Substitutions in an antibody Fv against a YCII-related domain-containing protein

Our target was a YCII-related domain-containing protein from Bacillales: MAYFAAILEMQDESKNLTYRPHHLEYLEQLGKEGKVFAKGPFGDGSGGMVIYIADNVEKAKQLAENDPYVQEGVRKLDLREWKLQLVQA

The starting Fv, numbered sequentially along each chain, with H: and L: setting its heavy and light residues apart from the target's, was: VH: QVQLVQSGAEVKKPGASVKVSCKASGYTFTSYLINWVRQAPGQGLEWMGEISPGSGFAYYDEKFQGRVTMTRDTSISTAYMELSRLRSDDTAVYYCARAEREGYDDFDYWGQGTTVTVSS VL: DIQMTQSPSFLSASVGDRVTITCRASQSVSKFLAWYQQKPEKAPKRLIYKADTLSSGVPSRFSGSGSGTEFTLTISSLQPEDFATYYCQQGMYLPLTFGQGTKLEIK

Computed backbone of the complex, before any changes:
């Protein structure tokens, strides 16, 4: 089990409103399957990020590339493994 | 405190244009979306479109395409909706409403509404 | 366009009653459903979003349920301030569409 950061940079804003519900529905379903750790938009409007949970990068890529935002060219995908370490105060 | 304050009531003749303003306060204007919704007297609510204040990109319901323009001025945290070639059935209260950028396309805060009356 | 049909269109009830309003979508809108309360000459106020999530500051006597094509708003014990018009709204498909409204009046 590992964590993968999927940066979803805005690529075609004309499609974003149309596909936002399908993107959110996809991530909700994966969250129920324990495959999404966190998600959210960047504050500057440039895009958003999804943190996937998967066994390896090949499986994470399959998850990330099945996102409607990626499939429909709404967002450009940049996927990297993230060696997560939580910081306690 | 999040607030959307709209411009005052307008009386227009058929064929004219109207421009309604919506000034946002209490949050980062470019971090949320602004939608425009209207309500004819005694009628329900009708969505007109959405603008992203960060980019200025706007979506319009095809019913209003060609007659509506949505803009904003980020320096004063204000969104605008302009409706042209007015006709009597455009008489309504016009609302601006805020939506989260990656939310469920619902509206958490609304302006007080701007009454536009179109009469000969 | 997704048609949103509310039932009933008009409802008369007493303070303390339990009230249920139904909203039906012409096709599935998943959980992309919100409920609004509107009082005369006021802007709508969001009560529920994502079908069943209570908006901040909304009393717990309000609840929402449903997914897909059928949704319910419930008020468990009516208060005097709850007499208003209620609208559902779907957020899944463009154009975003509202139900025709349910007017809730005092009996």
């Amino acid at each position: 089990m590992a964590y993968f950061a999927a940066i979803l940079e805005m690529q075609d804003e004309s499609k974003n409103l149309t596909y936002r519900p399908h993107h959110l529905e996809y991530l909700e379903q994966l969250g129920k399957e324990g495959k999404v750790f966190a998600k959210g938009p960047f504050g500057d409007g440039s895009g958003g990020m999804v943190i996937y949970i998967a066994d390896n990068v090949e499986k994470a890529k399959q998850l990330a590339e099945n996102d409607p935002y990626v499939q429909e060219g709404v967002r450009k995908l940049d996927l990297r493994e993230w060696k997560l370490q939580l910081v306690q105060a | 405190q999040v607030q959307l304050v709209q411009s005052g009531a307008e009386v227009k003749k058929p064929g004219a244009s109207v421009k309604v303003s919506c000034k946002a306060s209490g949050y980062t204007f470019t971090s949320y979306l602004i939608n425009w919704v209207r309500q004819a007297p005694g009628q329900g609510l009708e969505w007109m479109g959405e603008i992203s204040p960060g980019s200025g990109f706007a979506y319009y319901d095809e019913k209003f395409q060609g007659r509506v323009t949505m803009t904003r001025d980020t320096s004063i945290s204000t969104a605008y909706m302009e409706l042209s070639r007015l006709r009597s059935d455009d008489t309504a209260v016009y609302y601006c409403a805020r939506a989260e950028r990656e939310g469920y396309d619902d509206f958490d805060y609304w302006g007080q509404g701007t009454t536009v009356t179109v009469s000969s | 366009d997704i048609q949103m049909t509310q039932s009933p269109s008009f409802l008369s009830a007493s303070v303390g009653d339990r009230v249920t309003i139904t909203c039906r979508a012409s096709q599935s809108v998943s959980k992309f459903l919100a409920w609004y309360q509107q009082k005369p000459e006021k802007a709508p106020k969001r009560l529920i979003y994502k079908a069943d999530t209570l908006s901040s500051g909304v009393p717990s006597r309000f609840s929402g349920s449903g997914s897909g094509t059928e949704f319910t708003l419930t008020i468990s014990s009516l208060q005097p301030e709850d007499f208003a018009t209620y609208y559902c709204q779907q957020g899944m498909y463009l154009p975003l569409t509202f139900g025709q409204g349910t007017k809730l009046e005092i009996k």

Every structure and every change in binding described here came from computation, and none was measured.

We began with H:S31P, in the first heavy-chain loop, where the serine formed a hydrogen bond to the backbone of the target's G43. Under this substitution, predicted affinity went down. Proline rested against G43 without that bond, and although H:S52 gained a hydrogen bond to E13, H:E102 stopped packing against Y69. Proline has no hydrogen-bond donor and restricts the backbone, and either might have hurt.

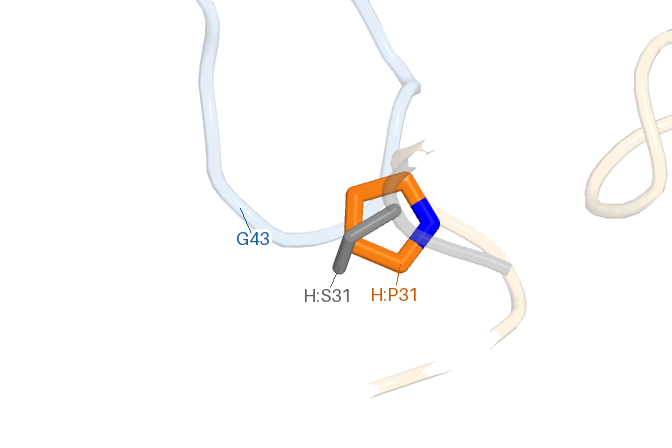
H:S31P is shown beside G43, with the old side chain in gray, the new one in orange and the target in blue. These views use one predicted model apiece and draw its polar contacts as dashes; the text goes by what most predictions agree on, which may be fewer bonds.

Next came H:R101E, a charge reversal in the third heavy-chain loop. The arginine lay against the target's G45, and its backbone hydrogen-bonded to R20. This variant was no different from the starting design in predicted binding. Glutamate traded those contacts for packing against P41, while H:E102 lost its hold on Y69. A positive charge was apparently not essential here.

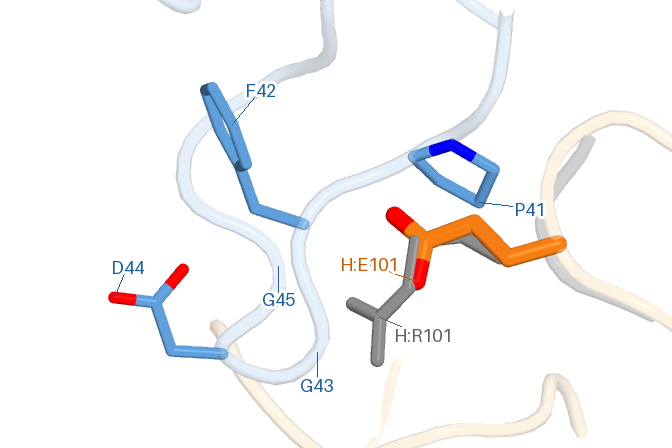
H:R101E is shown with the target's P41 through G45.

In the same loop we examined H:Y104K, replacing a tyrosine that only grazed the target's L24 and E28. Modelled binding was greatly diminished. The lysine made a salt bridge with E28, but H:E102 lost its hydrogen bond and packing with Y69. The ring may have helped support the loop, and a salt bridge, which must compete with water, seemingly could not compensate.

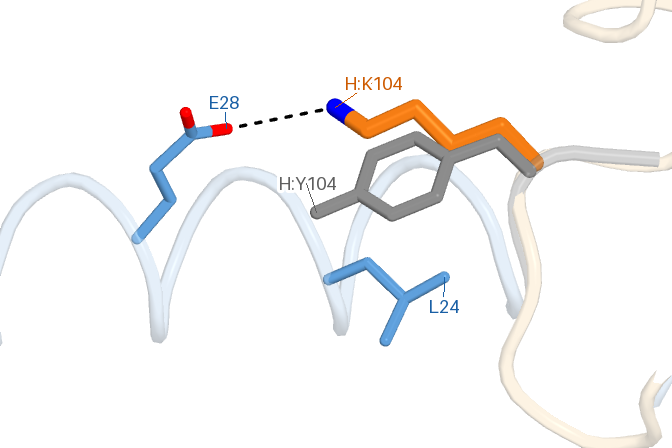
H:Y104K is shown with the target's L24 and E28.

H:T30I took us back to the first heavy-chain loop, to a threonine with no lasting contact with the target. Predicted binding went up, and this mutant became the best design so far. Isoleucine settled against the target's D44, and H:R101 gained packing against P41. The larger, nonpolar side chain probably reached a surface that threonine had left uncovered.

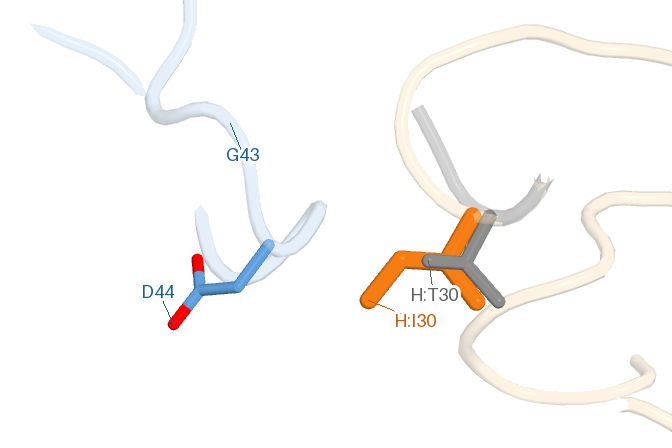
H:T30I is shown with the target's G43 and D44.

With H:T30I carried forward, we turned to L:L96Y in the third light-chain loop, where the leucine had no regular partner on the target. In the modelled complex this was a roughly affinity-neutral change, and it was not kept. Tyrosine reached the target's L17, but H:W47 lost contact with that same residue, and H:E102 lost its hydrogen bond to Y69. Even with a new hydrogen bond from H:Y104 to E28, gains and losses seemed to cancel.

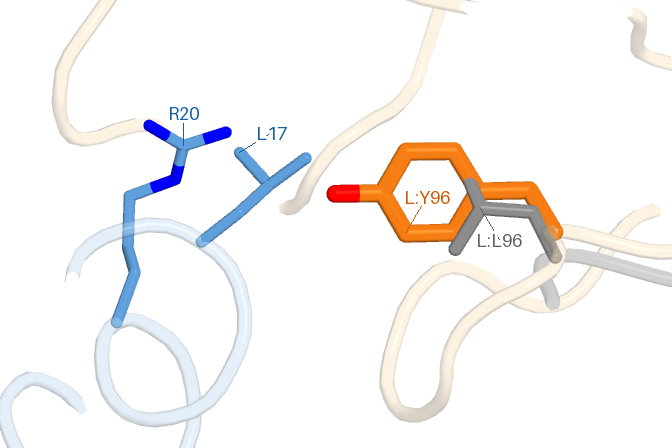
L:L96Y is shown with the target's L17 and R20.

H:R101K exchanged one positive side chain for another. By now the arginine touched both P41 and G45, alongside its backbone bond to R20. With lysine, computed affinity fell below that of the best design so far. Only a glancing contact with G45 remained. Since glutamate had reached P41 and been tolerated, packing against this stretch of the target probably mattered more than preserving the charge.

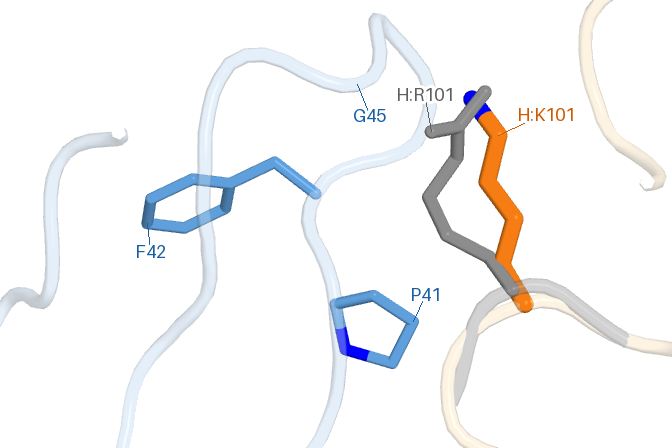
H:R101K is shown with the target's P41, F42 and G45.

H:S31L put a hydrophobic side chain in place of the serine that bonded to the G43 backbone. This variant was predicted to be a weaker binder than the best design so far. Leucine leaned on G43 without a hydrogen bond, and H:R101 lost its packing with G45. Proline and leucine had now fared alike, which suggested that nonpolar contact was a poor exchange for the serine's bond.

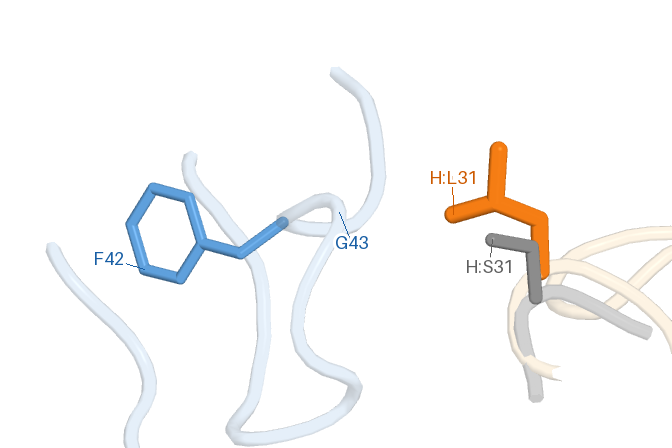
H:S31L is shown with the target's F42 and G43.

We then examined H:I30R, at the isoleucine that rested against the target's D44. Predicted binding was diminished, so isoleucine stayed. Despite the acidic residue nearby, arginine found no stable contact, and a new hydrogen bond from H:S52 to E13 did not make up the difference. The lost packing was the likely cost, since opposite charges need a suitable geometry to pair.

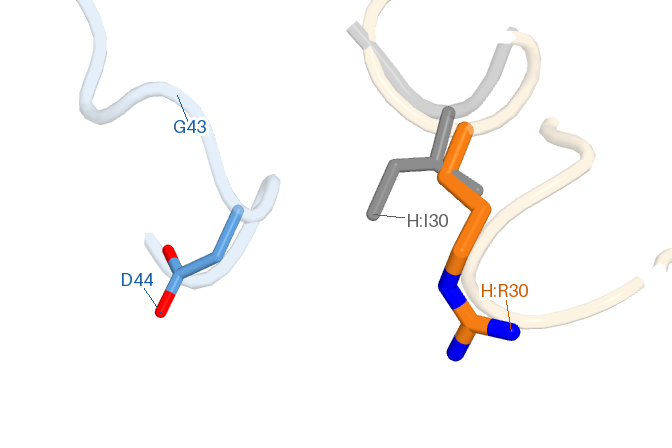
H:I30R is shown with the target's G43 and D44.

H:D105G, in the third heavy-chain loop, replaced an aspartate that formed a salt bridge with the target's R20. Computed binding went up, making H:T30I/H:D105G the best design so far. Glycine itself held no contact, and H:Y104 now packed against L24, while H:W47 lost L17 and H:E102 lost its hydrogen bond to Y69. These contacts alone did not explain the gain. Perhaps glycine let the loop settle more comfortably, and the aspartate was dispensable because H:E50 already paired with R20.

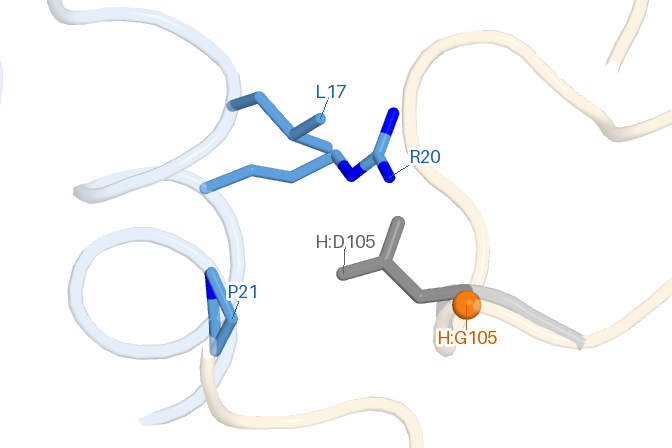
H:D105G is shown with the target's L17, R20 and P21.

On that background came L:K31S, in the first light-chain loop, at a lysine that did not engage the target. For the complex, this change was predicted to be about affinity-neutral, and it was left behind. Serine did not engage the target either, so the position probably contributed little.

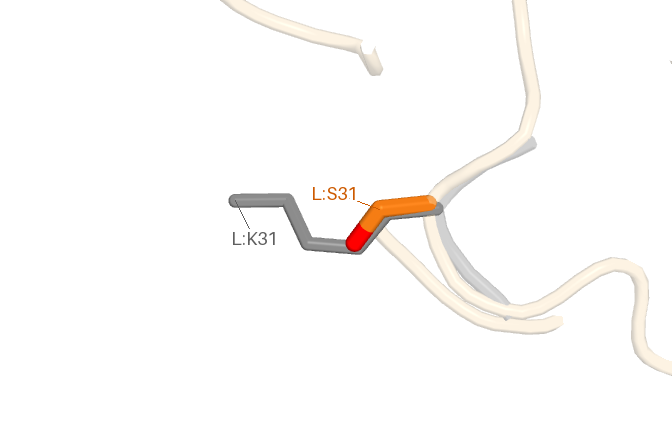
L:K31S is shown with no target residue near enough to be drawn.

H:Y59W enlarged an aromatic residue in the second heavy-chain loop. The tyrosine hydrogen-bonded to the target's backbone at E13, N16 and L17, and lay against S14 and L17. Under this substitution, expected affinity held about steady, and tyrosine was retained. Tryptophan bonded to the S14 backbone and packed against E13 and L17, while H:W47 regained L17. One aromatic hydrogen-bond donor could apparently stand in for another.

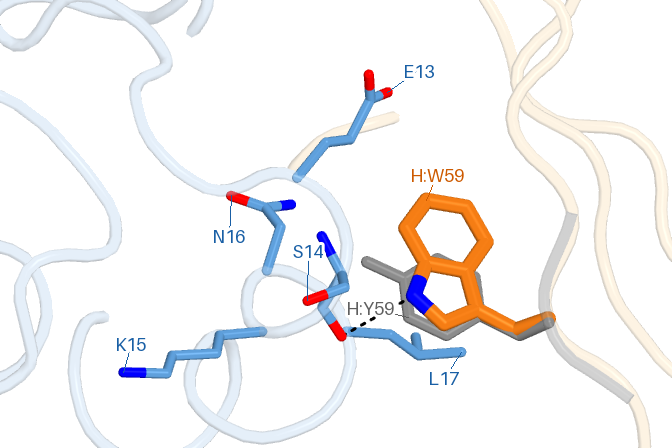
H:Y59W is shown with the target's E13 through L17.

H:R101L put an uncharged side chain where arginine touched P41 and G45 and bonded through its backbone to R20. This variant was a stronger predicted binder, and H:T30I/H:R101L/H:D105G became the best design so far. Leucine preserved all of those contacts, and H:W47 returned to L17. Of the replacements here, lysine had lost P41, glutamate had held only P41, and leucine kept the whole arrangement. It plausibly supplied that packing without the cost of drawing a charged group out of water.

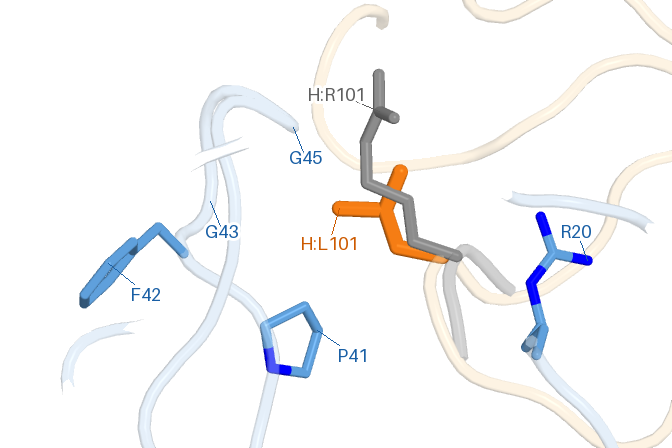
H:R101L is shown with the target's R20, P41, F42, G43 and G45.

From there, L:S30T added a methyl group to a serine in the first light-chain loop that hydrogen-bonded to the target's E25. Modelled binding was essentially unaffected, and serine stayed. Threonine kept the bond and added packing against E25, which seemed to be worth little.

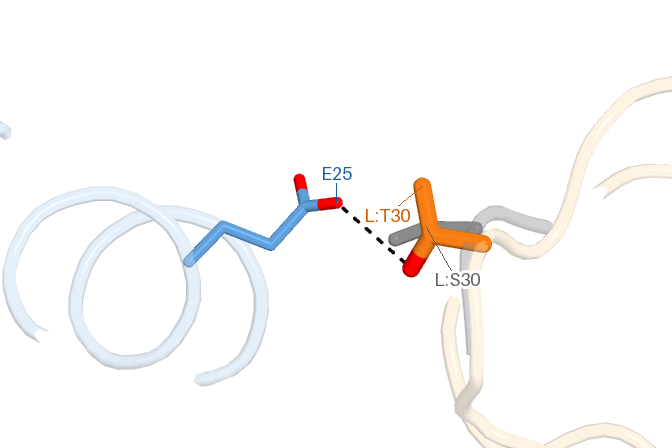
L:S30T is shown with the target's E25.

H:G103V changed a glycine in the third heavy-chain loop that lightly brushed the target's R20 and L24. Predicted binding went down sharply. Valine made the same faint contacts, but over in the second loop H:Y59 lost its bonds to the E13 and N16 backbone and its packing against S14. Glycine can adopt backbone angles that valine resists, so the substitution may have strained the loop and shifted how the Fv sat.

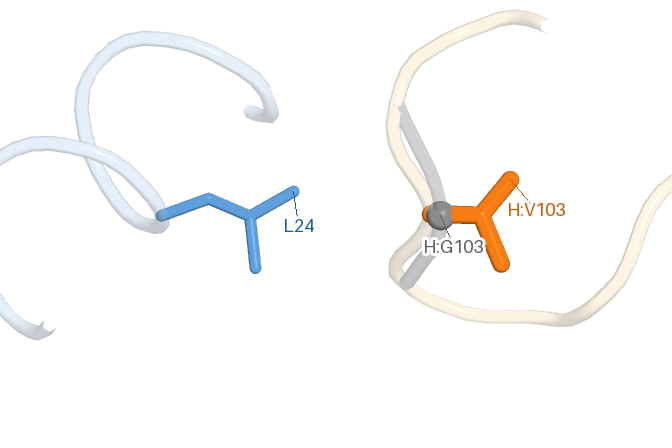
H:G103V is shown with the target's L24.

H:F57Y added a hydroxyl to a ring in the second heavy-chain loop that lay against the target's E13 and S14. In the computed complex this was close to affinity-neutral, and it was not adopted. Tyrosine touched the same residues with no new hydrogen bond, suggesting that the ring did the work.

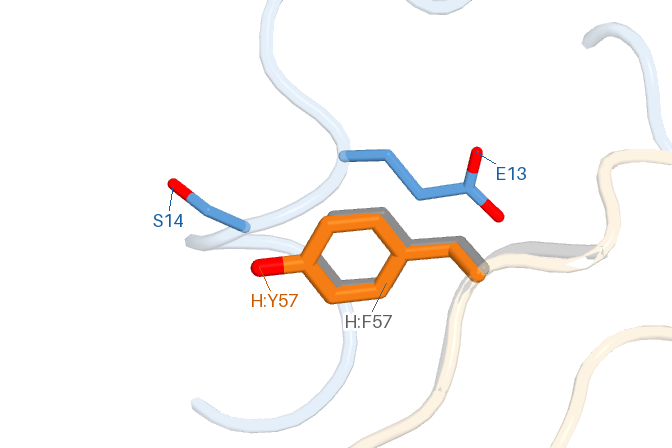
H:F57Y is shown with the target's E13 and S14.

L:S30Y brought an aromatic ring to the position where serine bonded to the target's E25. Under it, predicted affinity stayed about level with the best design so far, which kept its serine. Tyrosine packed against E25 in place of the hydrogen bond, and L:M92 picked up the target's H22. Taken with threonine, this suggested a site that accepted either kind of contact.

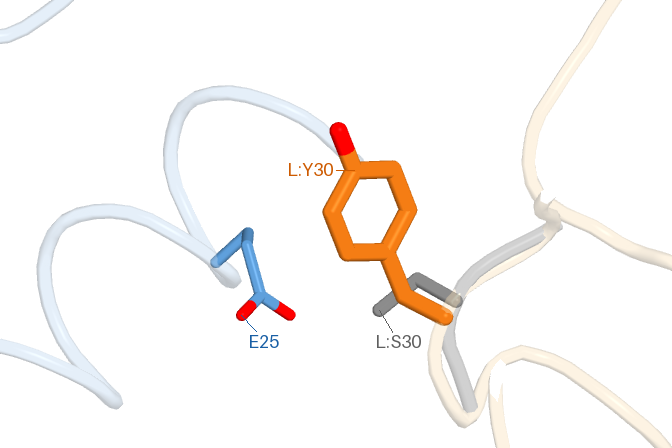
L:S30Y is shown with the target's E25.

The best design overall was H:T30I/H:R101L/H:D105G, predicted to bind far better than the starting Fv, with a confidently modelled interface. Its sequence was: VH: QVQLVQSGAEVKKPGASVKVSCKASGYTFISYLINWVRQAPGQGLEWMGEISPGSGFAYYDEKFQGRVTMTRDTSISTAYMELSRLRSDDTAVYYCARAELEGYGDFDYWGQGTTVTVSS VL: DIQMTQSPSFLSASVGDRVTITCRASQSVSKFLAWYQQKPEKAPKRLIYKADTLSSGVPSRFSGSGSGTEFTLTISSLQPEDFATYYCQQGMYLPLTFGQGTKLEIK

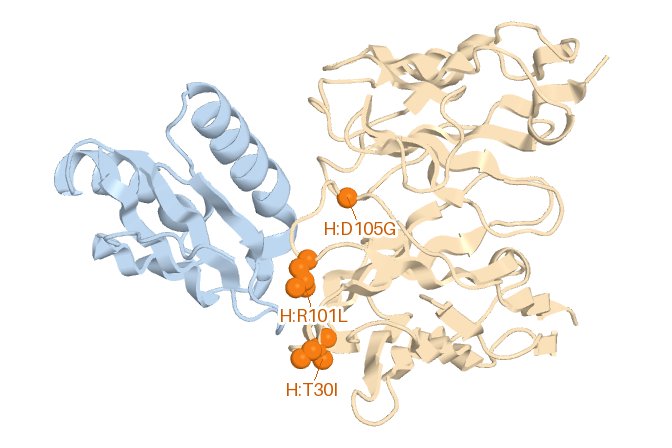
The whole final complex is shown with the target in pale blue, the binder in pale orange and the side chains changed by H:T30I/H:R101L/H:D105G as orange spheres.

So what did this target want from a binder? Along its stretch from P41 to G45, the predictions favored branched nonpolar side chains, H:I30 against D44 and H:L101 against P41 and G45, together with a small hydrogen-bond donor, H:S31, at the G43 backbone. In the third heavy-chain loop they favored an aromatic H:Y104 against L24, flanked by the glycines H:G103 and H:G105.

Around the target's E13 to L17, the modelled interface rested on the aromatics H:F57 and H:Y59, each of which tolerated a related ring. It also retained salt bridges from H:E50 to R20 and H:E102 to R75, a hydrogen bond from H:S55 to E13, and packing by H:W47, L:F32, L:M92, L:Y93 and L:L94 along the helical surface from L17 to E25, although none of those positions was varied. The substitutions at L:S30, L:K31 and L:L96 made little predicted difference.

The predictions argued most strongly against valine at H:G103 and lysine at H:Y104. They also disfavored trading the hydrogen bond of H:S31 for nonpolar contact, and placing arginine at H:30 or lysine at H:101, where they preferred an uncharged side chain that sat snugly against the target.